Interviewer: The target is ribosomal silencing factor RsfS from a Caldisericota bacterium: MEKDYKKLVRIAARNLYNKQAENVFIYDVRNVSPFFDWVLVATGKNETHLRALLESLVEEMEKNFLSPHHIEGEEGKRWVVIDYKGFVVHIFLPEVRRYYEFDRIFEGMKKLRFVYRK

The starting binder is a 114-residue nanobody: DVQLQESGGGLVQAGGSLRLSCAASGSILSAFIIGWWRQAPGKEREFVARIRGGTDTYLADSVKGRFTISIDSAENTLALQMNRLKPEDTAVYYCFAMSYFMYWGQGTQVTVSS

Here is the predicted structure of the unmutated complex.
């Protein structure tokens, strides 16, 4: 069965946002990536918060029958990448996200909204 | 599986030119985004340039007009042509690629003497 990754990445983003992650964005990369449709980026305030965000995200996605295919950087607690096949999640510490200028990679790309707007 | 290897670094006098190359195991042309970062001693890593979707180029303001980024499809390499080099361009230059994950090379030293 084919998974609805647009719906799932929005669930992931809302989970991170509700757990107080900062600068939560979903970048639409369908036009430039043959491997995945979405890149979800978020910032944890510190190492403890980043670990809590990771735990909460994995638990939430399990409730939606989606387990990580791979997790990179878990032991470092500074930059974690979670591969969900149809989308990839990046969780950074604030200084790490600034250091790599990660969001500049996605300059000009559309963002997918995940918070209801009026 | 992408492995990145930078080459072409070295010592050059101010005003000179240098061309960096990044070879990839696998297909660098299928990478979603590919580019260059640099890090000078004691400073934060600085974005230099990237290509997105094989054709959409972007360069940092500090290097616009002096540097050119390109893909050599025949050699499956990413290139950074650096002209009118300044001492402040001295840094370790890192190639990066993004497909499913982000991949980084080990870096190549560029030293610009006055």
């Amino acid at each position: 069965m084919e998974k609805d990754y647009k719906k799932l990445v929005r669930i992931a983003a809302r989970n991170l946002y509700n757990k107080q992650a900062e600068n939560v964005f979903i970048y639409d990369v369908r036009n430039v990536s043959p491997f995945f449709d979405w890149v979800l980026v978020a910032t944890g305030k510190n190492e403890t918060h980043l670990r809590a965000l990771l735990e909460s995200l994995v638990e939430e996605m399990e409730k939606n029958f989606l387990s990580p295919h791979h997790i990179e950087g878990e032991e470092g607690k500074r930059w974690v990448v979670i591969d969900y096949k149809g989308f990839v999640v990046h969780i950074f510490l604030p200084e790490v996200r600034r250091y790599y200028e990660f969001d500049r990679i996605f300059e000009g790309m559309k963002k997918l909204r995940f918070v209801y707007r009026k | 599986d992408v492995q990145l290897q930078e080459s072409g670094g070295g010592l050059v006098q101010a005003g000179g030119s240098l061309r960096l190359s990044c070879a990839a195991s696998g297909s660098i042309l299928s990478a979603f985004i590919i580019g260059w970062w640099r890090q000078a001693p004691g400073k934060e890593r600085e974005f230099v340039a990237r290509i997105r979707g094989g054709t959409d180029t972007y360069l940092a303001d500090s290097v616009k007009g002096r540097f050119t980024i390109s893909i050599d499809s025949a050699e499956n390499t990413l290139a950074l042509q650096m002209n009118r080099l300044k001492p402040e361009d001295t840094a370790v230059y890192y190639c990066f690629a993004m497909s499913y994950f982000m991949y980084w090379g080990q870096g190549t030293q560029v030293t610009v003497s006055s």

What does the site look like?

Designer: The target offers hydrophobic side chains, including Val32, Phe35 and Phe36 in a loop and the helical Phe102, Ile105 and Phe106. Its strands carry Glu72, Asp83 and His90. Numbering is sequential along each chain, with no antibody scheme. All structures and binding outcomes here are computed predictions, not measurements.

Interviewer: Would a variant with R52N, Y100F and M102N outcompete the starting nanobody for the target?

Designer: No, it is predicted to lose. The swaps remove a charge from the binder's CDR2 loop, and a hydroxyl and a hydrophobic side chain from CDR3. Neither design has a reliable pose, so contacts cannot explain the loss.

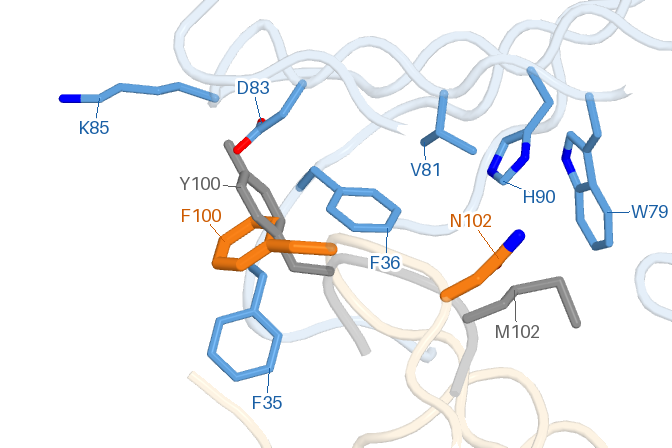
Y100F and M102N, with old side chains gray, new ones orange, and target residues, including Phe36, Trp79 and Asp83, blue. Only one of the repeated predictions is pictured each time, with dashes for its possible hydrogen bonds; the text goes by what most predictions agree on, which may be fewer bonds.

Interviewer: Would ordering M98I, Y100A and M102F give me a better binder?

Designer: No, a worse one is expected. CDR3 trades two flexible methionines for stiffer side chains and loses the ring at 100, and its placement stays uncertain.

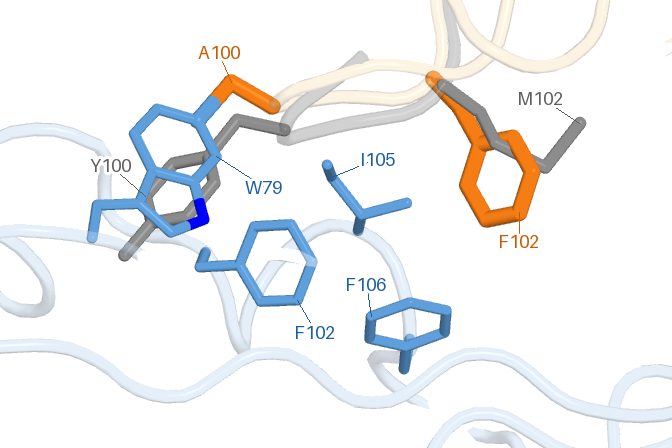
Y100A and M102F near target Trp79, Phe102 and Ile105, with the old binder laid onto the new pose.

Interviewer: Does combining F32G, I33R, G53K and Y100A help or hurt?

Designer: It hurts predicted binding. The binder sheds two aromatic rings and gains two positive charges, without settling into a dependable pose.

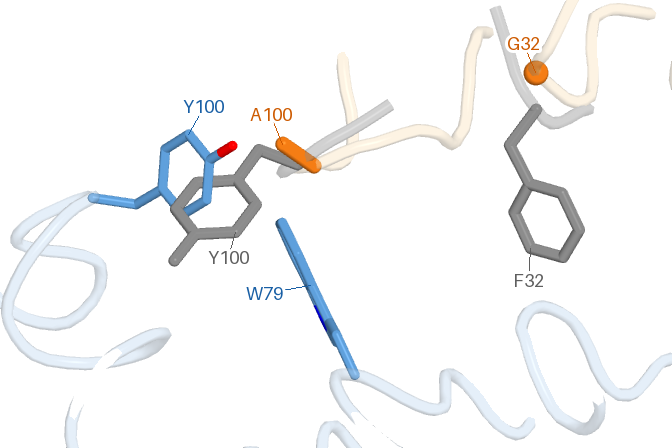
Y100A and F32G near target Trp79 and Tyr100, with the old binder laid onto the new pose.

Interviewer: What's the binding outcome of I33R, G53S and S99G?

Designer: A predicted reduction. A hydrophobic CDR1 position becomes charged, while CDR2 loses a flexible glycine and CDR3 gains one. The pose is too uncertain to say which matters.

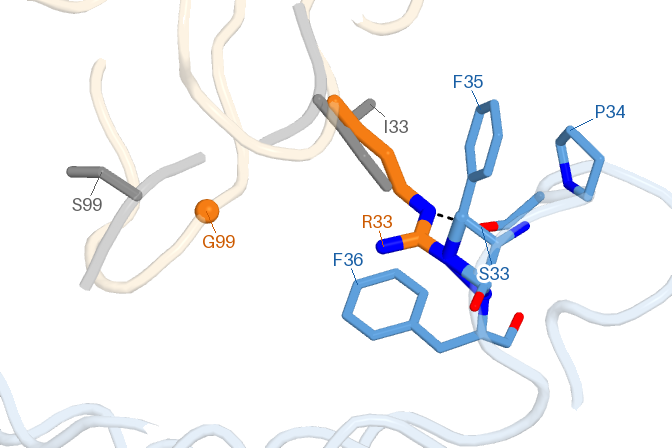
I33R and S99G near target Ser33, Phe35 and Phe36, with the old binder laid onto the new pose.

Interviewer: Is it correct that F32R, R50T, R52Q and F101T together outperform the running best?

Designer: No, that variant is modelled to underperform. Phenylalanines in CDR1 and CDR3 become polar and CDR2 loses two arginines, with no trustworthy contacts to interpret.

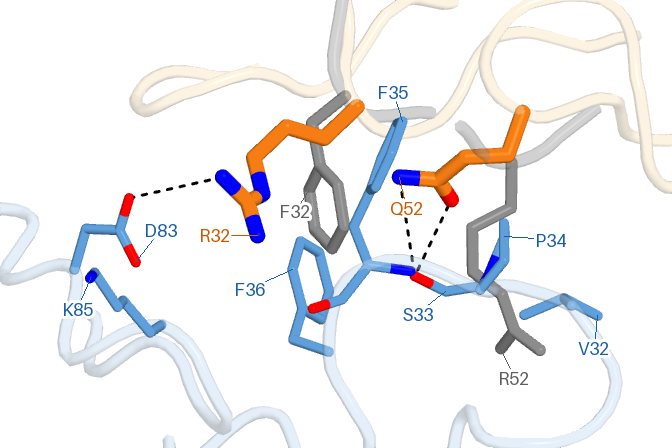
F32R and R52Q near target Val32, Phe35 and Asp83, with the old binder laid onto the new pose.

Interviewer: Would F32L with Y100H outcompete the running best?

Designer: No, it is expected to lose. These milder swaps keep binder position 32 hydrophobic and a ring at 100, but where the nanobody sits remains unresolved.

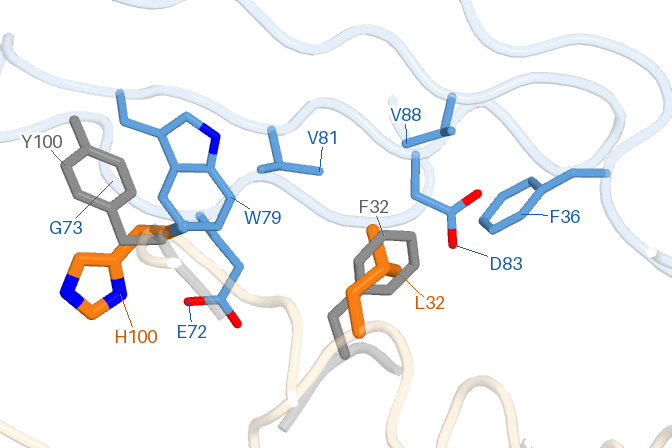
Y100H and F32L near target Phe36, Glu72 and Asp83, with the old binder laid onto the new pose.

Interviewer: Would ordering I33N, R50Y, R52K and Y100R get me a better binder?

Designer: No, the prediction is a worse binder. All three loops change, with CDR3 gaining a positive charge, and no reliable pose emerges. The start is still the running best.

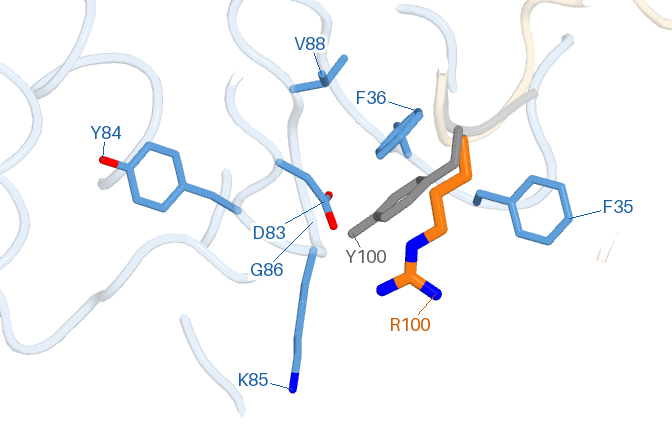
Y100R with target Phe35, Phe36, Asp83 and Lys85.

Interviewer: Do F32I, M98Y and Y100R help or hurt?

Designer: They help greatly in the prediction, and a well-defined pose appears. In CDR1, Ile32 rests against target Val32, Ser33, Phe35 and Phe36. In CDR3, Tyr98 nestles among target Phe36, Val39, His90, Phe102, Ile105 and Phe106, and hydrogen-bonds to that histidine. Tyrosine suits such a spot, offering a ring for the greasy surroundings and a hydroxyl for a polar partner.

The binder's Arg100 forms a salt bridge with target Asp83, lies against Phe36 and Val88, and hydrogen-bonds to the backbone of Phe35 and Lys85. The previous variant also has Y100R, so that swap is no guarantee, and none of the three earns sole credit. They all carry forward in the new running best.

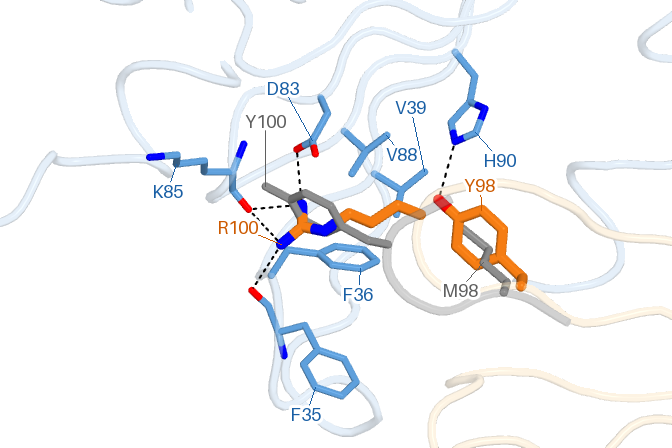
Y100R and M98Y with target Phe36, Val39, Asp83 and His90.

Interviewer: What's the outcome of adding S30R, R52W, S99H and F101H?

Designer: A reduction in predicted binding. In CDR2, Trp52 keeps target Val32 and Met109 and reaches Phe106, but lacks the arginine's hydrogen bond to the Glu107 backbone. Binder His101 loses target His70, and binder Arg30 finds no steady partner. Gains such as binder His99 meeting target Phe35 apparently do not compensate.

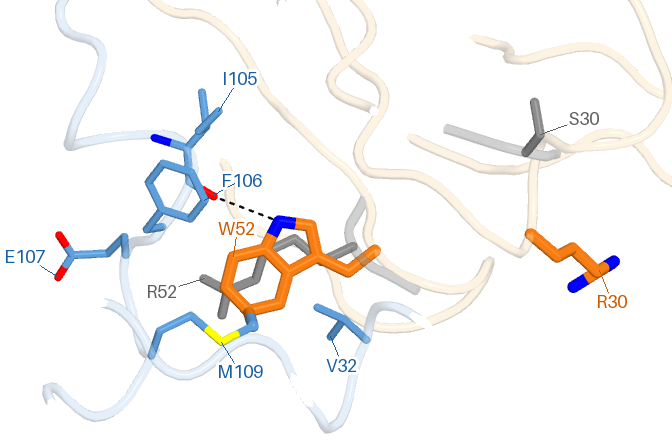
R52W and S30R with target Val32, Phe106, Glu107 and Met109.

Interviewer: Is it fair to say R52D with R100Y outperforms the running best?

Designer: No, it is predicted to underperform. Tyrosine at binder position 100 still lies against target Phe36, Asp83 and Val88, but the salt bridge and backbone hydrogen bonds disappear. Binder Asp52 also gives up the bond to target Glu107. Losing the charge pair is a plausible cause, though the swaps are not separated.

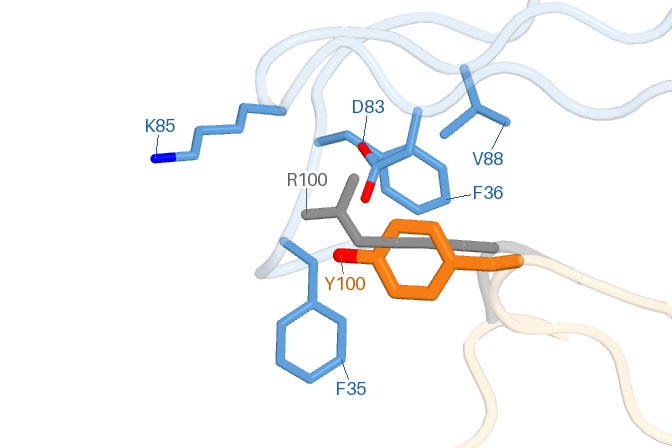
R100Y with target Phe35, Phe36, Asp83, Lys85 and Val88.

Interviewer: Would a variant with R52Q, F96Y and F101Y outcompete the running best?

Designer: No, it is expected to lose by a wide margin. Phe96, at the base of CDR3, leans on target Ile105, whereas tyrosine there makes no lasting contact. Binder Gln52 only grazes the target, and binder Tyr101 loses target His70. An added hydroxyl may be unwelcome beside that isoleucine, but all three positions lose contacts.

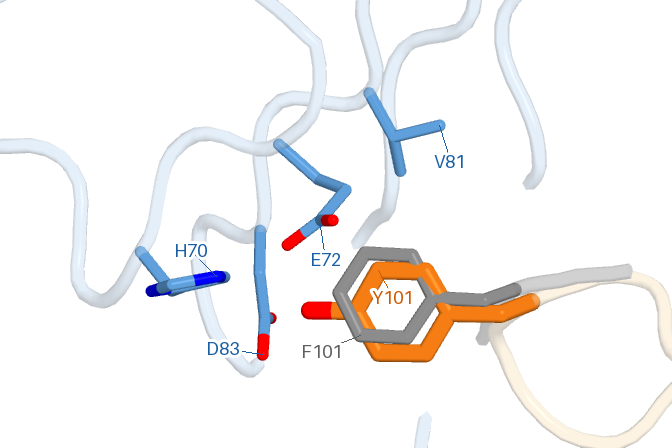
F101Y with target His70, Glu72, Val81 and Asp83.

Interviewer: Would ordering G53S with R100Y give me a better binder?

Designer: No, a far worse one, as modelled. Binder Ser53 just brushes target Asn31 and Val32. The new tyrosine hydrogen-bonds to target Asp83, but cannot replace arginine's charge. Both variants with R100Y lose, which suggests the salt bridge matters, although the contacts do not explain why this loss is larger.

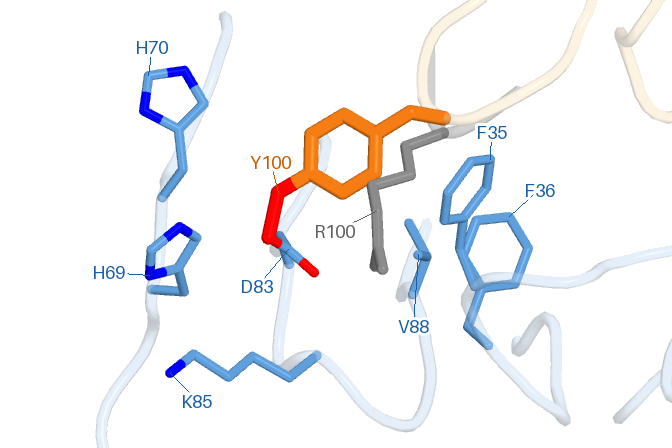
R100Y with target Phe36, His70, Asp83 and Val88.

Interviewer: Does the set Y98K, R100H and F101G help or hurt?

Designer: It hurts predicted binding badly, and the pose becomes uncertain. Lysine puts a charge where the binder's Tyr98 fills a hydrophobic pocket, histidine is a shorter and mostly neutral partner for target Asp83, and glycine removes the ring against target His70, Glu72 and Val81. Any of these could contribute.

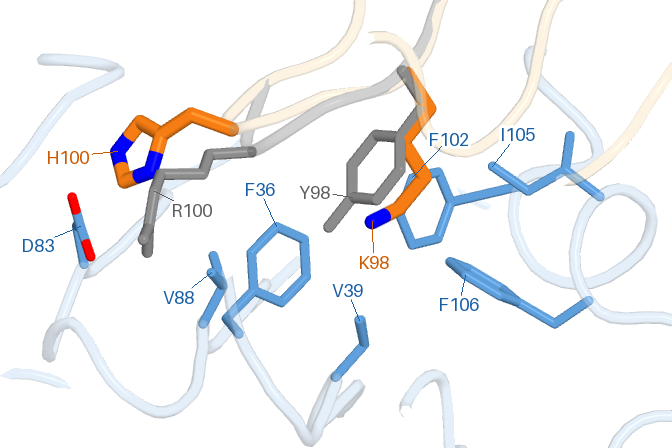
Y98K and R100H laid onto the earlier design's pose, with target Phe36, Asp83, Phe102 and Ile105.

Interviewer: What's the binding outcome of R50L with S99G?

Designer: A large predicted reduction, again without a dependable pose. The old contacts hardly explain it: binder Arg50 only skims target Glu107, and binder Ser99 only skims target Phe36. Glycine might loosen CDR3 between Tyr98 and Arg100, or the arginine might support the nanobody's own structure.

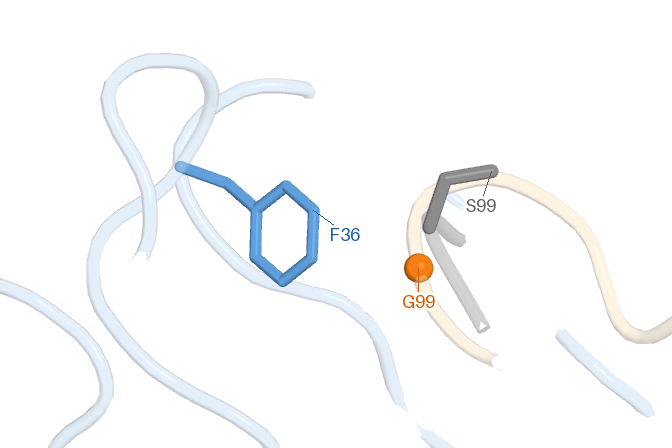
S99G laid onto the earlier design's pose, with target Phe36.

Interviewer: Is it correct that R52D, G54T, Y58V and F101R together outperform the running best?

Designer: Yes, that variant is predicted to outperform it, and all four swaps carry forward. Binder Arg101 trades phenylalanine's broader packing for a salt bridge with target Glu72. In CDR2, Thr54 reaches target Asn31, where glycine has no steady contact, and Val58 settles against target Glu107, which tyrosine only brushes.

Binder Asp52 keeps target Val32 but lets go of Met109 and the Glu107 backbone, while binder Ile33 picks up that methionine. Framework Trp37 and Phe47 gain contacts with target Tyr100 and Glu101, respectively. The new charge pair is an attractive explanation, but it is not isolated. R52D now appears in both a loser and a winner, so it seems at least tolerable.

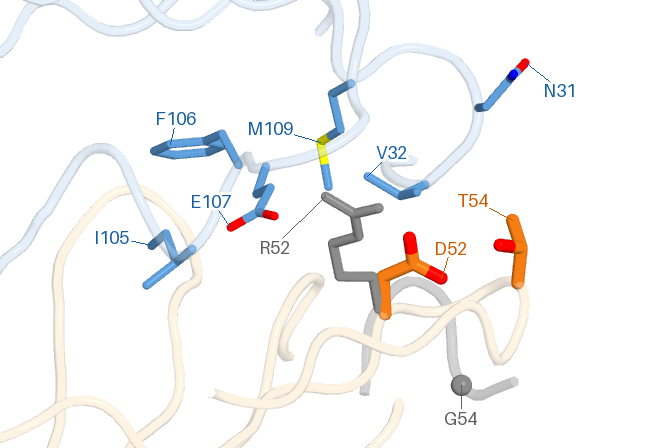
R52D and G54T with target Asn31, Val32, Glu107 and Met109.

Interviewer: Would G53S with S99D outcompete this running best?

Designer: Yes, it is expected to, and it takes over. Binder Ser53 hydrogen-bonds to the backbone of target Val32, which glycine merely grazes. Binder Asp99 makes only a glancing contact with target Phe36. Meanwhile, binder Arg100 loses its bonds to the target's Phe35 and Lys85 backbone and its packing on Asp83, but keeps the salt bridge. The serine's bond may supply the gain, and its presence here points toward R100Y as the problem in their earlier pairing.

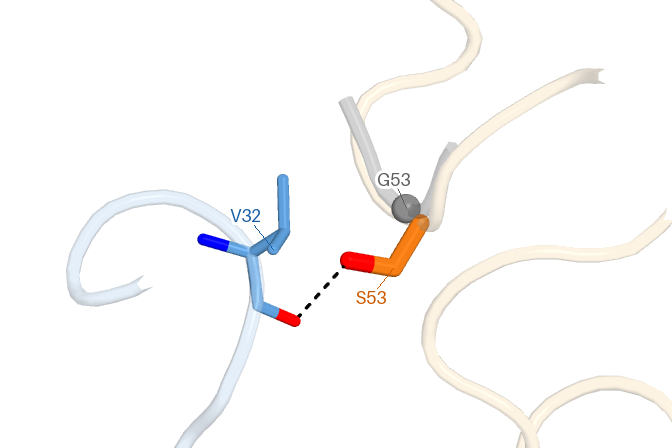
G53S with target Val32.

Interviewer: Would ordering A31F, I34M and T55G give me a better binder than I have now?

Designer: Yes, a better one is predicted, and it becomes the running best. None of these binder positions, two in CDR1 and one in CDR2, touches the target steadily before or after, so contacts do not explain it. An effect on loop shape or internal packing is possible.

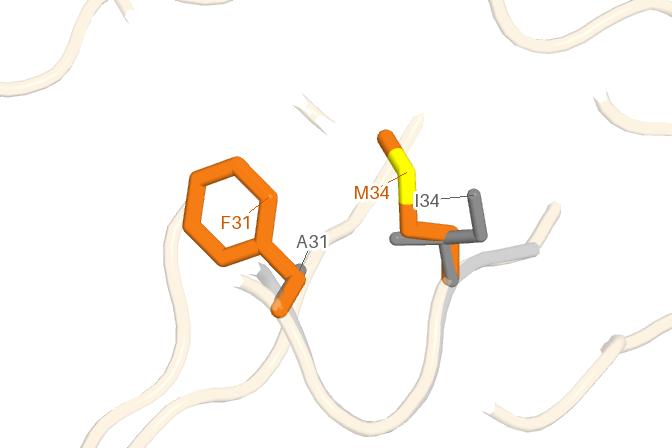
A31F and I34M, with no target residue close enough to draw.

Interviewer: Do I33F, T54S and F96E help or hurt?

Designer: They hurt severely in the prediction. Binder Phe33 meets the same target residues as the isoleucine: Ile105, Phe106 and Met109. But binder Ser54 loses target Asn31, and binder Glu96 scarcely reaches target Ile105. Framework Trp37 and Phe47 also lose their hold on target Tyr100 and Glu101. A carboxylate beside a hydrophobic helix face is a likely cost, consistent with the earlier loss involving F96Y, though neither swap comes alone.

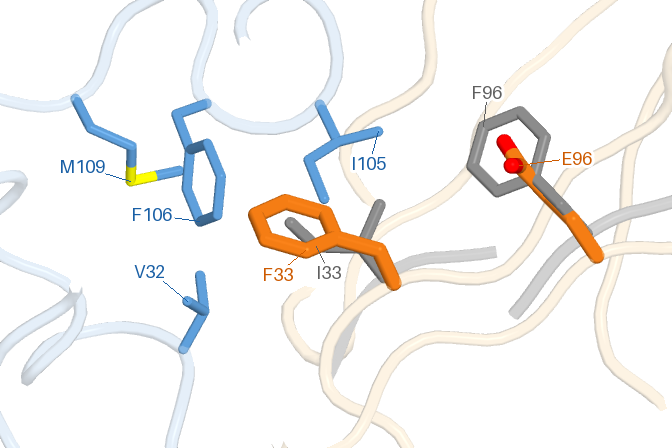
I33F and F96E with target Val32, Ile105, Phe106 and Met109.

Interviewer: Which design is best overall?

Designer: The one carrying A31F, F32I, I34M, R52D, G53S, G54T, T55G, Y58V, M98Y, S99D, Y100R and F101R. It has a confidently modelled interface and is predicted to bind far better than the start. Its sequence is: DVQLQESGGGLVQAGGSLRLSCAASGSILSFIIMGWWRQAPGKEREFVARIDSTGDTVLADSVKGRFTISIDSAENTLALQMNRLKPEDTAVYYCFAYDRRMYWGQGTQVTVSS

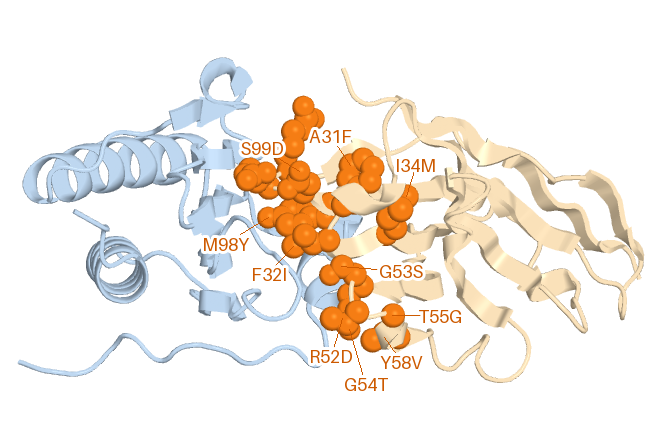
The whole final complex, with the target pale blue, the binder pale orange, and side chains that differ from the start as orange spheres.

Interviewer: So what does this target want from a binder?

Designer: The predictions favor a hydrophobic center with charge pairs beside it. On the binder, that means tyrosine at 98 to sit among the target's phenylalanines and bond to His90, phenylalanine at 96 against target Ile105, and isoleucines at 32 and 33 to cover the neighboring loop and helix. Arginines at binder positions 100 and 101 answer target Asp83 and Glu72.

Around the edge, they favor small polar side chains at binder positions 53 and 54, facing target Val32 and Asn31. The framework contributes too, with Trp37, Arg45, Phe47 and Trp104 lying along the target's stretch from Tyr99 to Arg104.

They disfavor removing the positive charge at binder position 100, making 96 more polar, putting lysine at 98, and pairing leucine at 50 with glycine at 99. Because every variant combines swaps, each preference for a single position remains an inference.